# Mutating a helical minibinder against a DUF2344 protein

The surface this binder covered was a patchwork. On one side, a proline and a tyrosine offered rings to pack against, close to several loops. On the other, a strand bearing leucine, tyrosine and alanine lay near a helix with polar side chains. The target was a DUF2344 domain-containing protein from Oscillospiraceae, and the 66-residue minibinder met it with its second and third helices.

Target sequence: MKNVRVFYRKFGPCKYISHLDTNRVMIRAIGKSRLNIWRTEGFNQHAYITFALPLSLGFASECESMDFRVLDDNEDLSLIPDRLNACLPDGIRVLRCAESVHKPADIDSSKYTVILEPMNEGDISDKELSEKLKAFLDSPEIIVEKKTKKGMKNIDLKPYILAFDPYEGDKVCFDLKLPAGSTLNINPNLLINAFADQLGVELYADITRAAIYTKGGEEFA

Starting binder: SLEELVEELKEKADNVEDAEEFEEYMSKKKLDNIEEIFAEAQDEKAEKEFKEIGKALFKVQRRFNR

A model of the two together, with the target as the first chain:
């Protein structure tokens, strides 16, 4: 048996398929493709798949992955993307399939591409929004309230902004790198909502997970 | 239709008690029509409707601190 990692995009209308639904879609696609993978034992046998990270409902991604065990050690992994894609909706597209390299526990950060705009057209110009965002991020601290096991706690987001890289576009656009993984995970919406609260303008963010990184700085593979 | 789906989701967003309720409702509404909905995403009207879905979801998620 081989531990295999399938990398896929999730985009377009499929942004609005939950992580639970993505699991159901993948199990159905594996069944239709007739891939011979390890299944759970007992009464309700089904394909056993795991995901490196959940993806928030409403986010797109260029870098999602699922793992499963291929029973035949001679399985040609290069054929798996086309077999799966034939059984998937257009907004979920398998990019490649290979033996797994990193463990999910090795993940420590994600990079997001964010396109930010006012919820209501005209509430703020893109130029002012960009200027206010820069000033907000340049603050010496960014205190937010976050739910913990002990209740609501104030935390400073500033040390968790691992990278911020604005770029040219029709809207306010930037790349944002934040902690991700099982130990610590900072959702981009926590920062965006803190900014909207300080700004006093309702915002909408179109968020794409662009890359996942390991503790050593490598892209998750 | 996409326009009908948007209207249903906006109404539901105004009436949910938590984000999980809304997300589960969205999940149930999409299973039968995802390929048709994706095919419709290619014109300006469809893009505007999809953005309204995204805005409704974003508002619910912020309201319930998700």

Every structure and binding verdict here came from computation, and none from measurement. Each candidate was compared with the parent sequence, meaning the best design up to that point.

## Gly54→Tyr/Lys55→Ser

This candidate ranked far worse, and no reliable pose emerged. In the parent's third helix, Gly54 had sat near target Tyr16 and Tyr204, while Lys55 lay against target Met119 and Tyr204 and hydrogen-bonded to the Met119 backbone. A tyrosine may have crowded that space, and serine probably lacked lysine's reach.

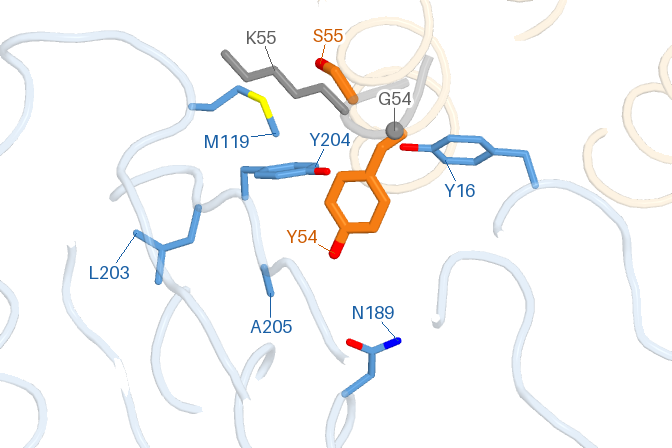
Gly54→Tyr/Lys55→Ser near Tyr16, Met119 and Tyr204, with old side chains gray, new ones orange and target residues blue. Only one of the repeated predictions is pictured each time, with dashes for its possible hydrogen bonds; the discussion ignores those that don't recur across predictions.

## Glu23→Lys/Ile37→Trp

The ranking held about level. In the second helix, Lys23 leaned on target Leu57 as glutamate had, suggesting that charge mattered little there. Trp37 lost isoleucine's contact with target Pro13. Elsewhere, binder Leu31 reached target Ile17 and binder Arg66 paired with target Asp197, perhaps compensating.

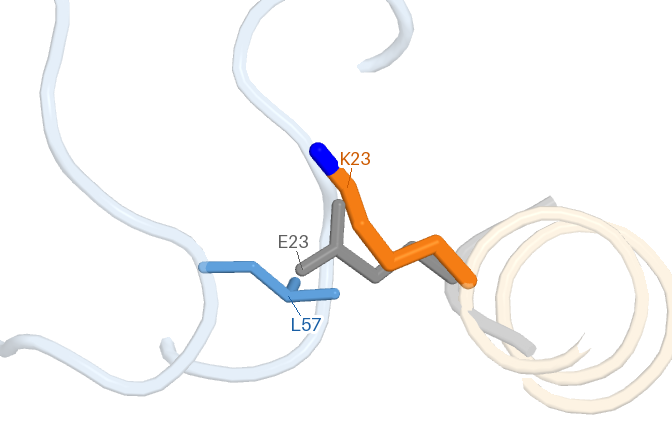
Glu23→Lys beside target Leu57.

## Ile53→Phe/Phe58→Asn

Predicted binding was much weaker. Phe53 still met target Tyr16, but Asn58 only grazed the target where phenylalanine had covered Leu203, Tyr204 and Ala205. The second helix also lost contacts with target Leu57, Tyr16 and Asp90. Asparagine may have been too short, or the larger Phe53 may have displaced its neighbors.

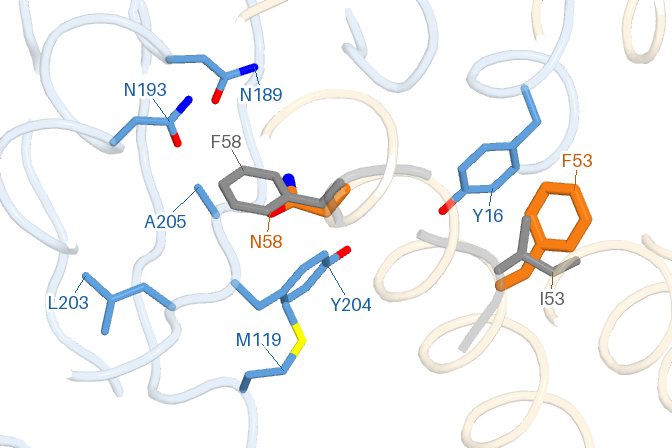
Ile53→Phe/Phe58→Asn with target Tyr16, Leu203, Tyr204 and Ala205.

## Ile34→Met/Gln61→Ala

These mutations ranked far lower. Ile34 had nestled among target Pro13, Cys14, Ile17 and Pro89, whereas methionine found no lasting contact. Alanine gave up Gln61's hydrogen bond to the backbone of target Leu57. Either loss could have loosened the fit.

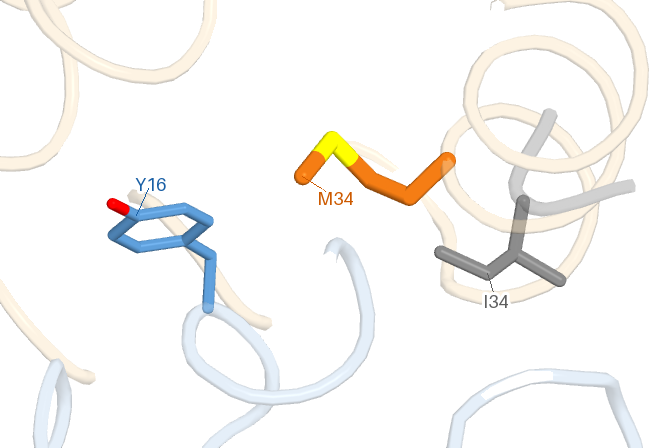
Ile34→Met near target Tyr16, with the old binder laid onto the new pose.

## Gly54→Asp/Lys55→Arg

The pair was predicted to be very harmful, which the contacts did not explain. Arg55 kept lysine's interactions, and Asp54 added a salt bridge to target Lys15 and hydrogen bonds to target Tyr16 and Tyr204. One possibility is that this tight spot had little room for any side chain.

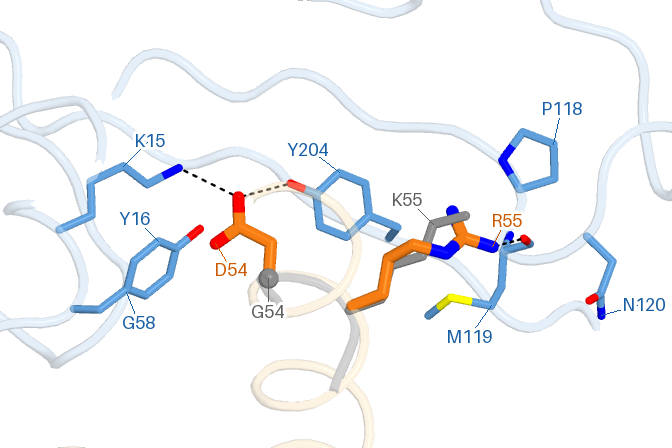
Gly54→Asp/Lys55→Arg among target Lys15, Tyr16, Met119 and Tyr204.

## Phe38→Leu/Lys55→Asp

This candidate ranked far worse and could not be placed dependably on the target. Phe38 had rested on target Pro13, Asp90 and Gly91. Leucine made that side chain smaller, while aspartate shortened position 55 and reversed its charge. The two effects could not be separated.

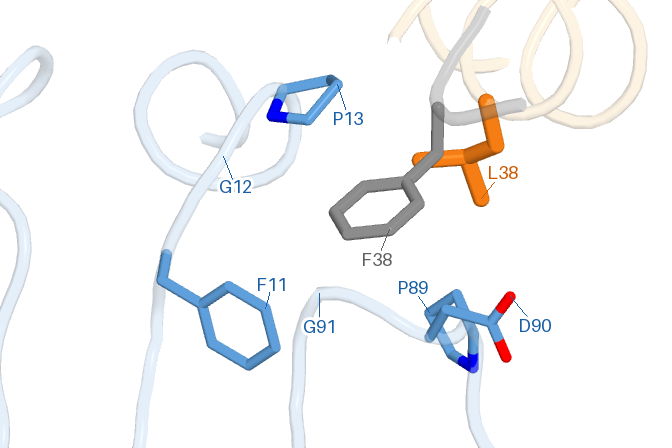
Phe38→Leu near target Pro13, Asp90 and Gly91, with the variant laid onto the parent's pose.

## Lys51→Leu/Gln61→Leu

Together these were predicted to weaken binding. Leu51 still touched target Tyr204 but could not keep lysine's salt bridge to target Glu117. Leu61 lost the hydrogen bond to the backbone of target Leu57. Both sites had traded a polar interaction for plain hydrocarbon, a likely reason for the decline.

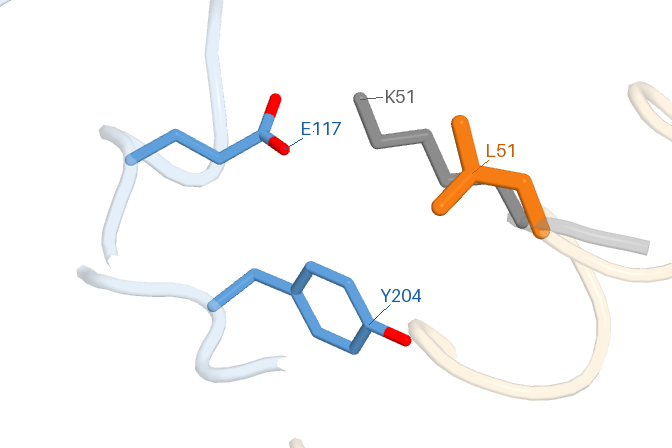
Lys51→Leu beside target Glu117 and Tyr204.

## Phe50→Leu/Arg62→Tyr

This candidate was predicted to bind more tightly and became the parent sequence. Arg62 had touched target Asn193 and formed a salt bridge with Asp197. Tyrosine lay across the target helix at Asn193, Ala196 and Asp197, hydrogen-bonding to the aspartate. Leu50 stayed on target Pro13, although its backbone bond to Tyr16 disappeared, as did binder Lys59's contact with target Met119. The ring's broader coverage may have outweighed these losses, but neither mutation was tested alone.

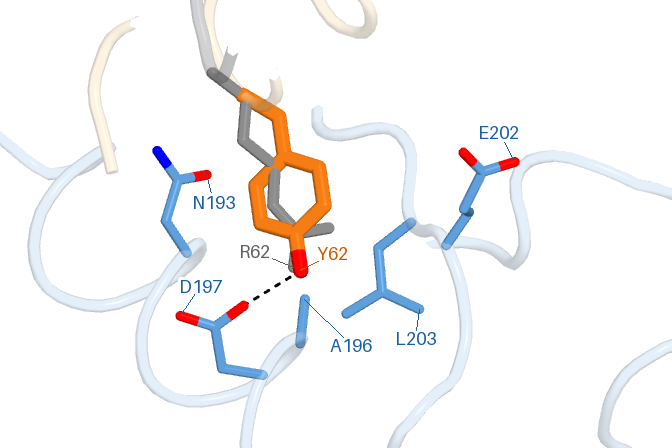
Arg62→Tyr against target Asn193, Ala196 and Asp197.

## Met26→Val/Phe58→Gln

The result ranked lower than the new parent. Val26 touched target Leu57 instead of Tyr16. Gln58 kept target Tyr204 and Ala205 and hydrogen-bonded to the Ala205 backbone, but lost Leu203. Reduced nonpolar contact may have been costly in this parent.

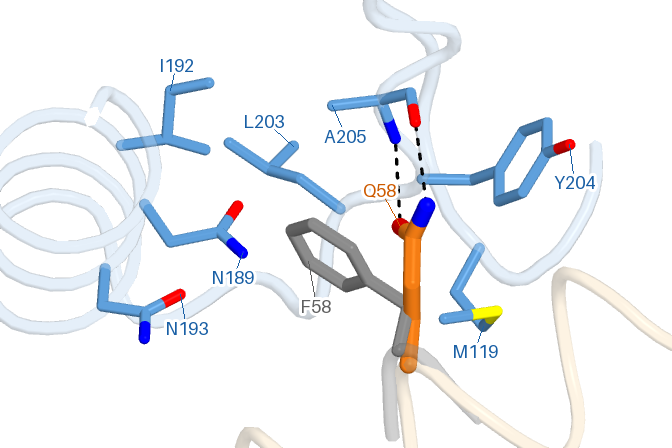
Phe58→Gln beside target Leu203, Tyr204 and Ala205.

## Lys30→Met/Phe38→Leu

Predicted binding strengthened greatly, and both mutations were carried forward. Met30 lay on target Pro13 and Tyr16 as lysine had, but without a charge beside those rings. Leu38 kept target Pro13 and Asp90 and exchanged Cys14 and Gly91 for Pro89. Binder Ser27 gained contacts with target Ile17 and Ser18, and binder Leu31 with target Val25, suggesting a better-seated second helix.

The credit belonged to the pair. Leu38's presence here also hinted that Asp55 had caused the earlier collapse, though the parent had since changed.

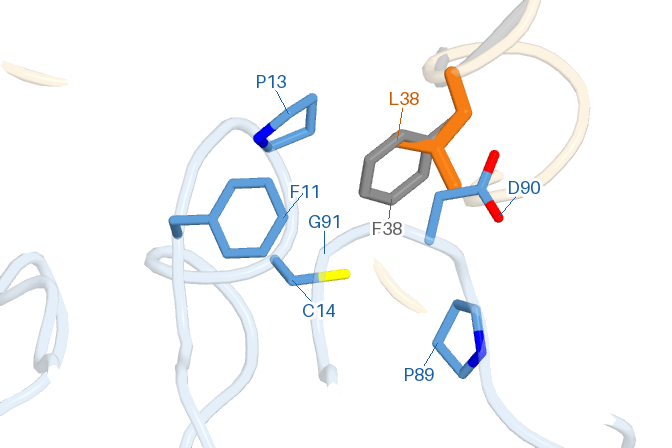
Phe38→Leu among target Pro13, Pro89 and Asp90.

## Ile53→Val/Phe58→Gln

These were predicted to be harmless, with no gain to carry forward. The smaller Val53 still reached target Tyr16. Gln58 again swapped contact with target Leu203 for a hydrogen bond to the Ala205 backbone, apparently an even trade in this parent.

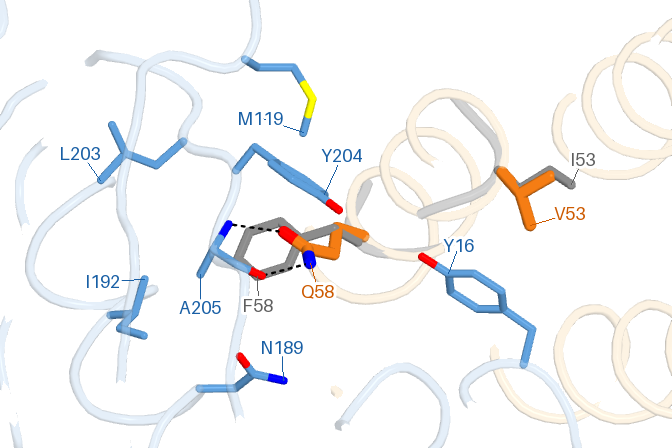
Ile53→Val/Phe58→Gln with target Tyr16, Tyr204 and Ala205.

## Ala41→Val/Phe58→Gln

Little changed in the ranking. Position 41, in a binder loop, only brushed target Pro13 with either side chain. Gln58 repeated its bond to the backbone of target Ala205, a reach that the shorter asparagine had not shown.

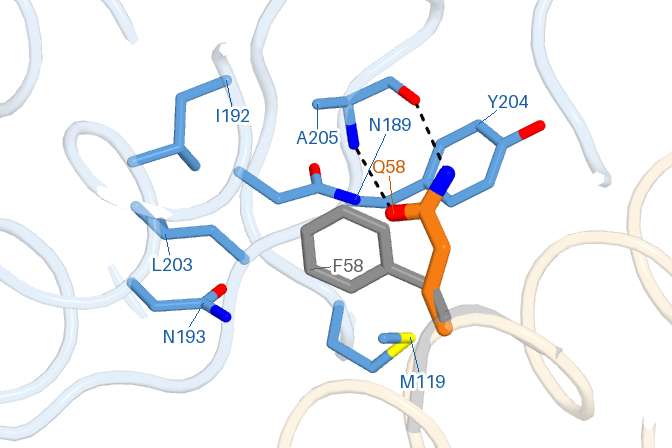
Phe58→Gln near target Tyr204 and Ala205.

## Glu49→Leu/Phe58→Gln

The candidate ranked about even with its parent. Position 49, in the third helix, had no consistent target contact before or after. Gln58 sat on target Tyr204 and Ala205 once more, further evidence that this site could do without a ring.

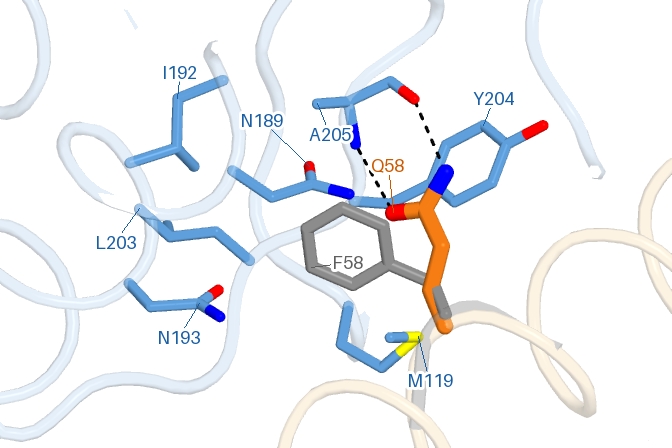
Phe58→Gln with target Leu203, Tyr204 and Ala205.

## Glu3→Lys/Asp18→Ser

Predicted binding stayed much the same. Neither site, in the binder's first helix and a loop, engaged the target, which probably explained the tolerance for altered charge. Binder Ala41 settled onto target Pro13 without evident benefit.

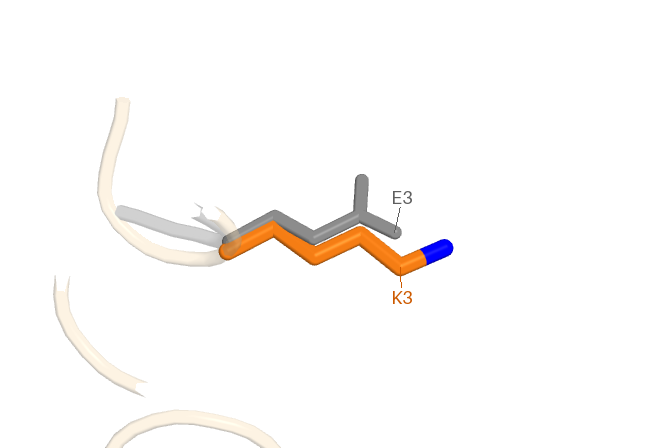
Glu3→Lys, with no target residue close enough to draw.

## Ala41→Val/Asn65→Ser

This pair ranked neither higher nor lower. Val41 again skimmed target Pro13. Near the binder's end, Asn65 had grazed target Glu145 and Met152, whereas serine hydrogen-bonded to target Asn193. Binder Phe58 also reached target Met119, and binder Arg66 paired with target Asp197. Polar contacts at an edge often add little, since water competes for them.

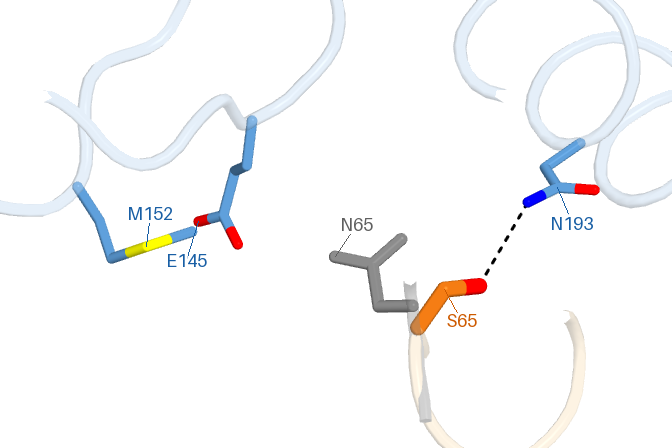
Asn65→Ser among target Glu145, Met152 and Asn193.

## Met26→Val/Phe58→Gln

On the current parent, these mutations were predicted to be harmless, though they had ranked worse before. Val26 again moved from target Tyr16 to Leu57, and Gln58 bonded to the target's Ala205 backbone. Those contacts did not explain the difference, but Met30 and Leu38 may have made the interface more forgiving.

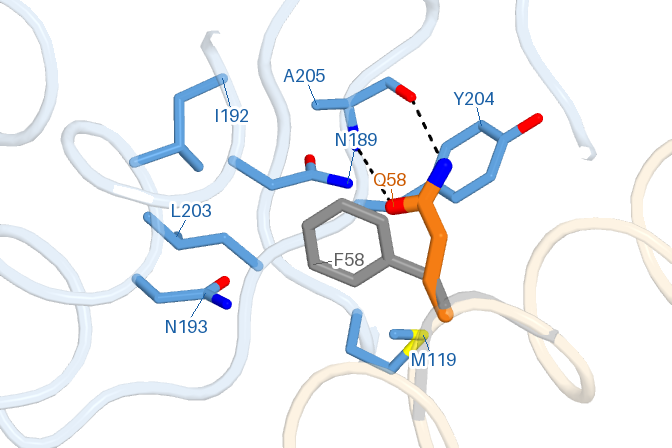
Phe58→Gln alongside target Tyr204 and Ala205.

## Met26→Val/Ala39→Glu

The ranking was essentially unchanged, and the parent sequence stayed. Val26 traded target Tyr16 for Leu57, one largely nonpolar contact for another. Position 39, in the second helix, made no stable target contact as alanine or glutamate.

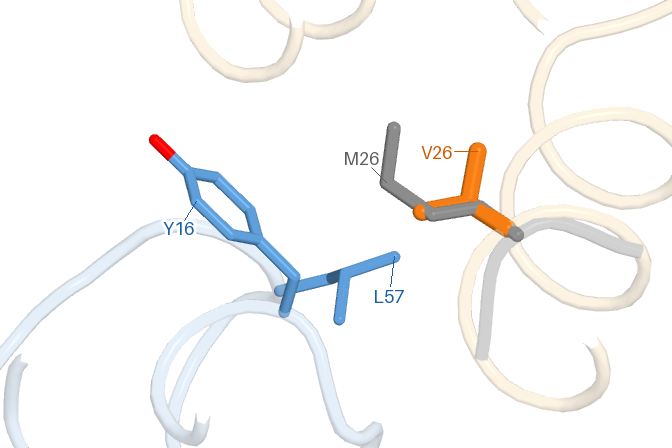
Met26→Val with target Tyr16 and Leu57.

## What the predictions favored

The best design carried Lys30→Met/Phe38→Leu/Phe50→Leu/Arg62→Tyr. It ranked far better than the start, and its interface was modelled with confidence.

Final binder: SLEELVEELKEKADNVEDAEEFEEYMSKKMLDNIEEILAEAQDEKAEKELKEIGKALFKVQYRFNR

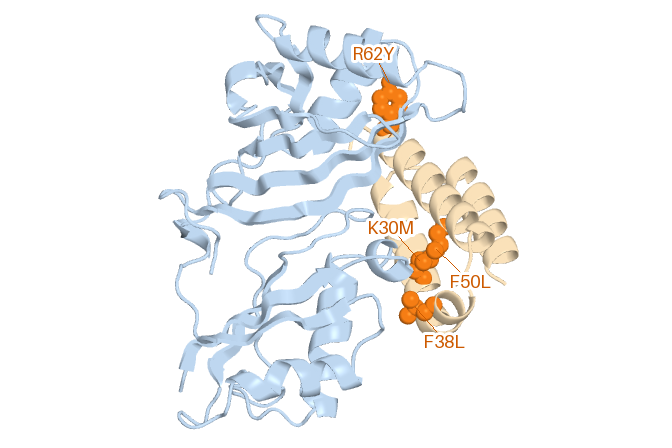
The final complex, with the target pale blue, the binder pale orange and side chains that differ from the start as orange spheres.

The predictions favored uncharged, aliphatic side chains around target Pro13, Tyr16 and Pro89, supplied by binder Met30, Ile34, Leu38 and Leu50. Beside them, binder Ser27 hydrogen-bonded to target Ser18 and Asp21. At binder position 62, they favored a ring that could cover target Ala196 and still bond to Asp197. Position 58 accepted phenylalanine or, in the best design, glutamine, both long enough to lie on target Tyr204 and Ala205. Positions 26 and 53 tolerated valine in that design too.

Because mutations came in pairs, the cautions are inferences. The predictions favored keeping binder Gly54 tiny, Ile34 in its nonpolar niche, Lys51 paired with target Glu117, and Lys55 and Gln61 bonded to the target backbone. They argued against combining Phe53 with Asn58, and against expecting gains from peripheral mutations or from extra hydrogen bonds alone.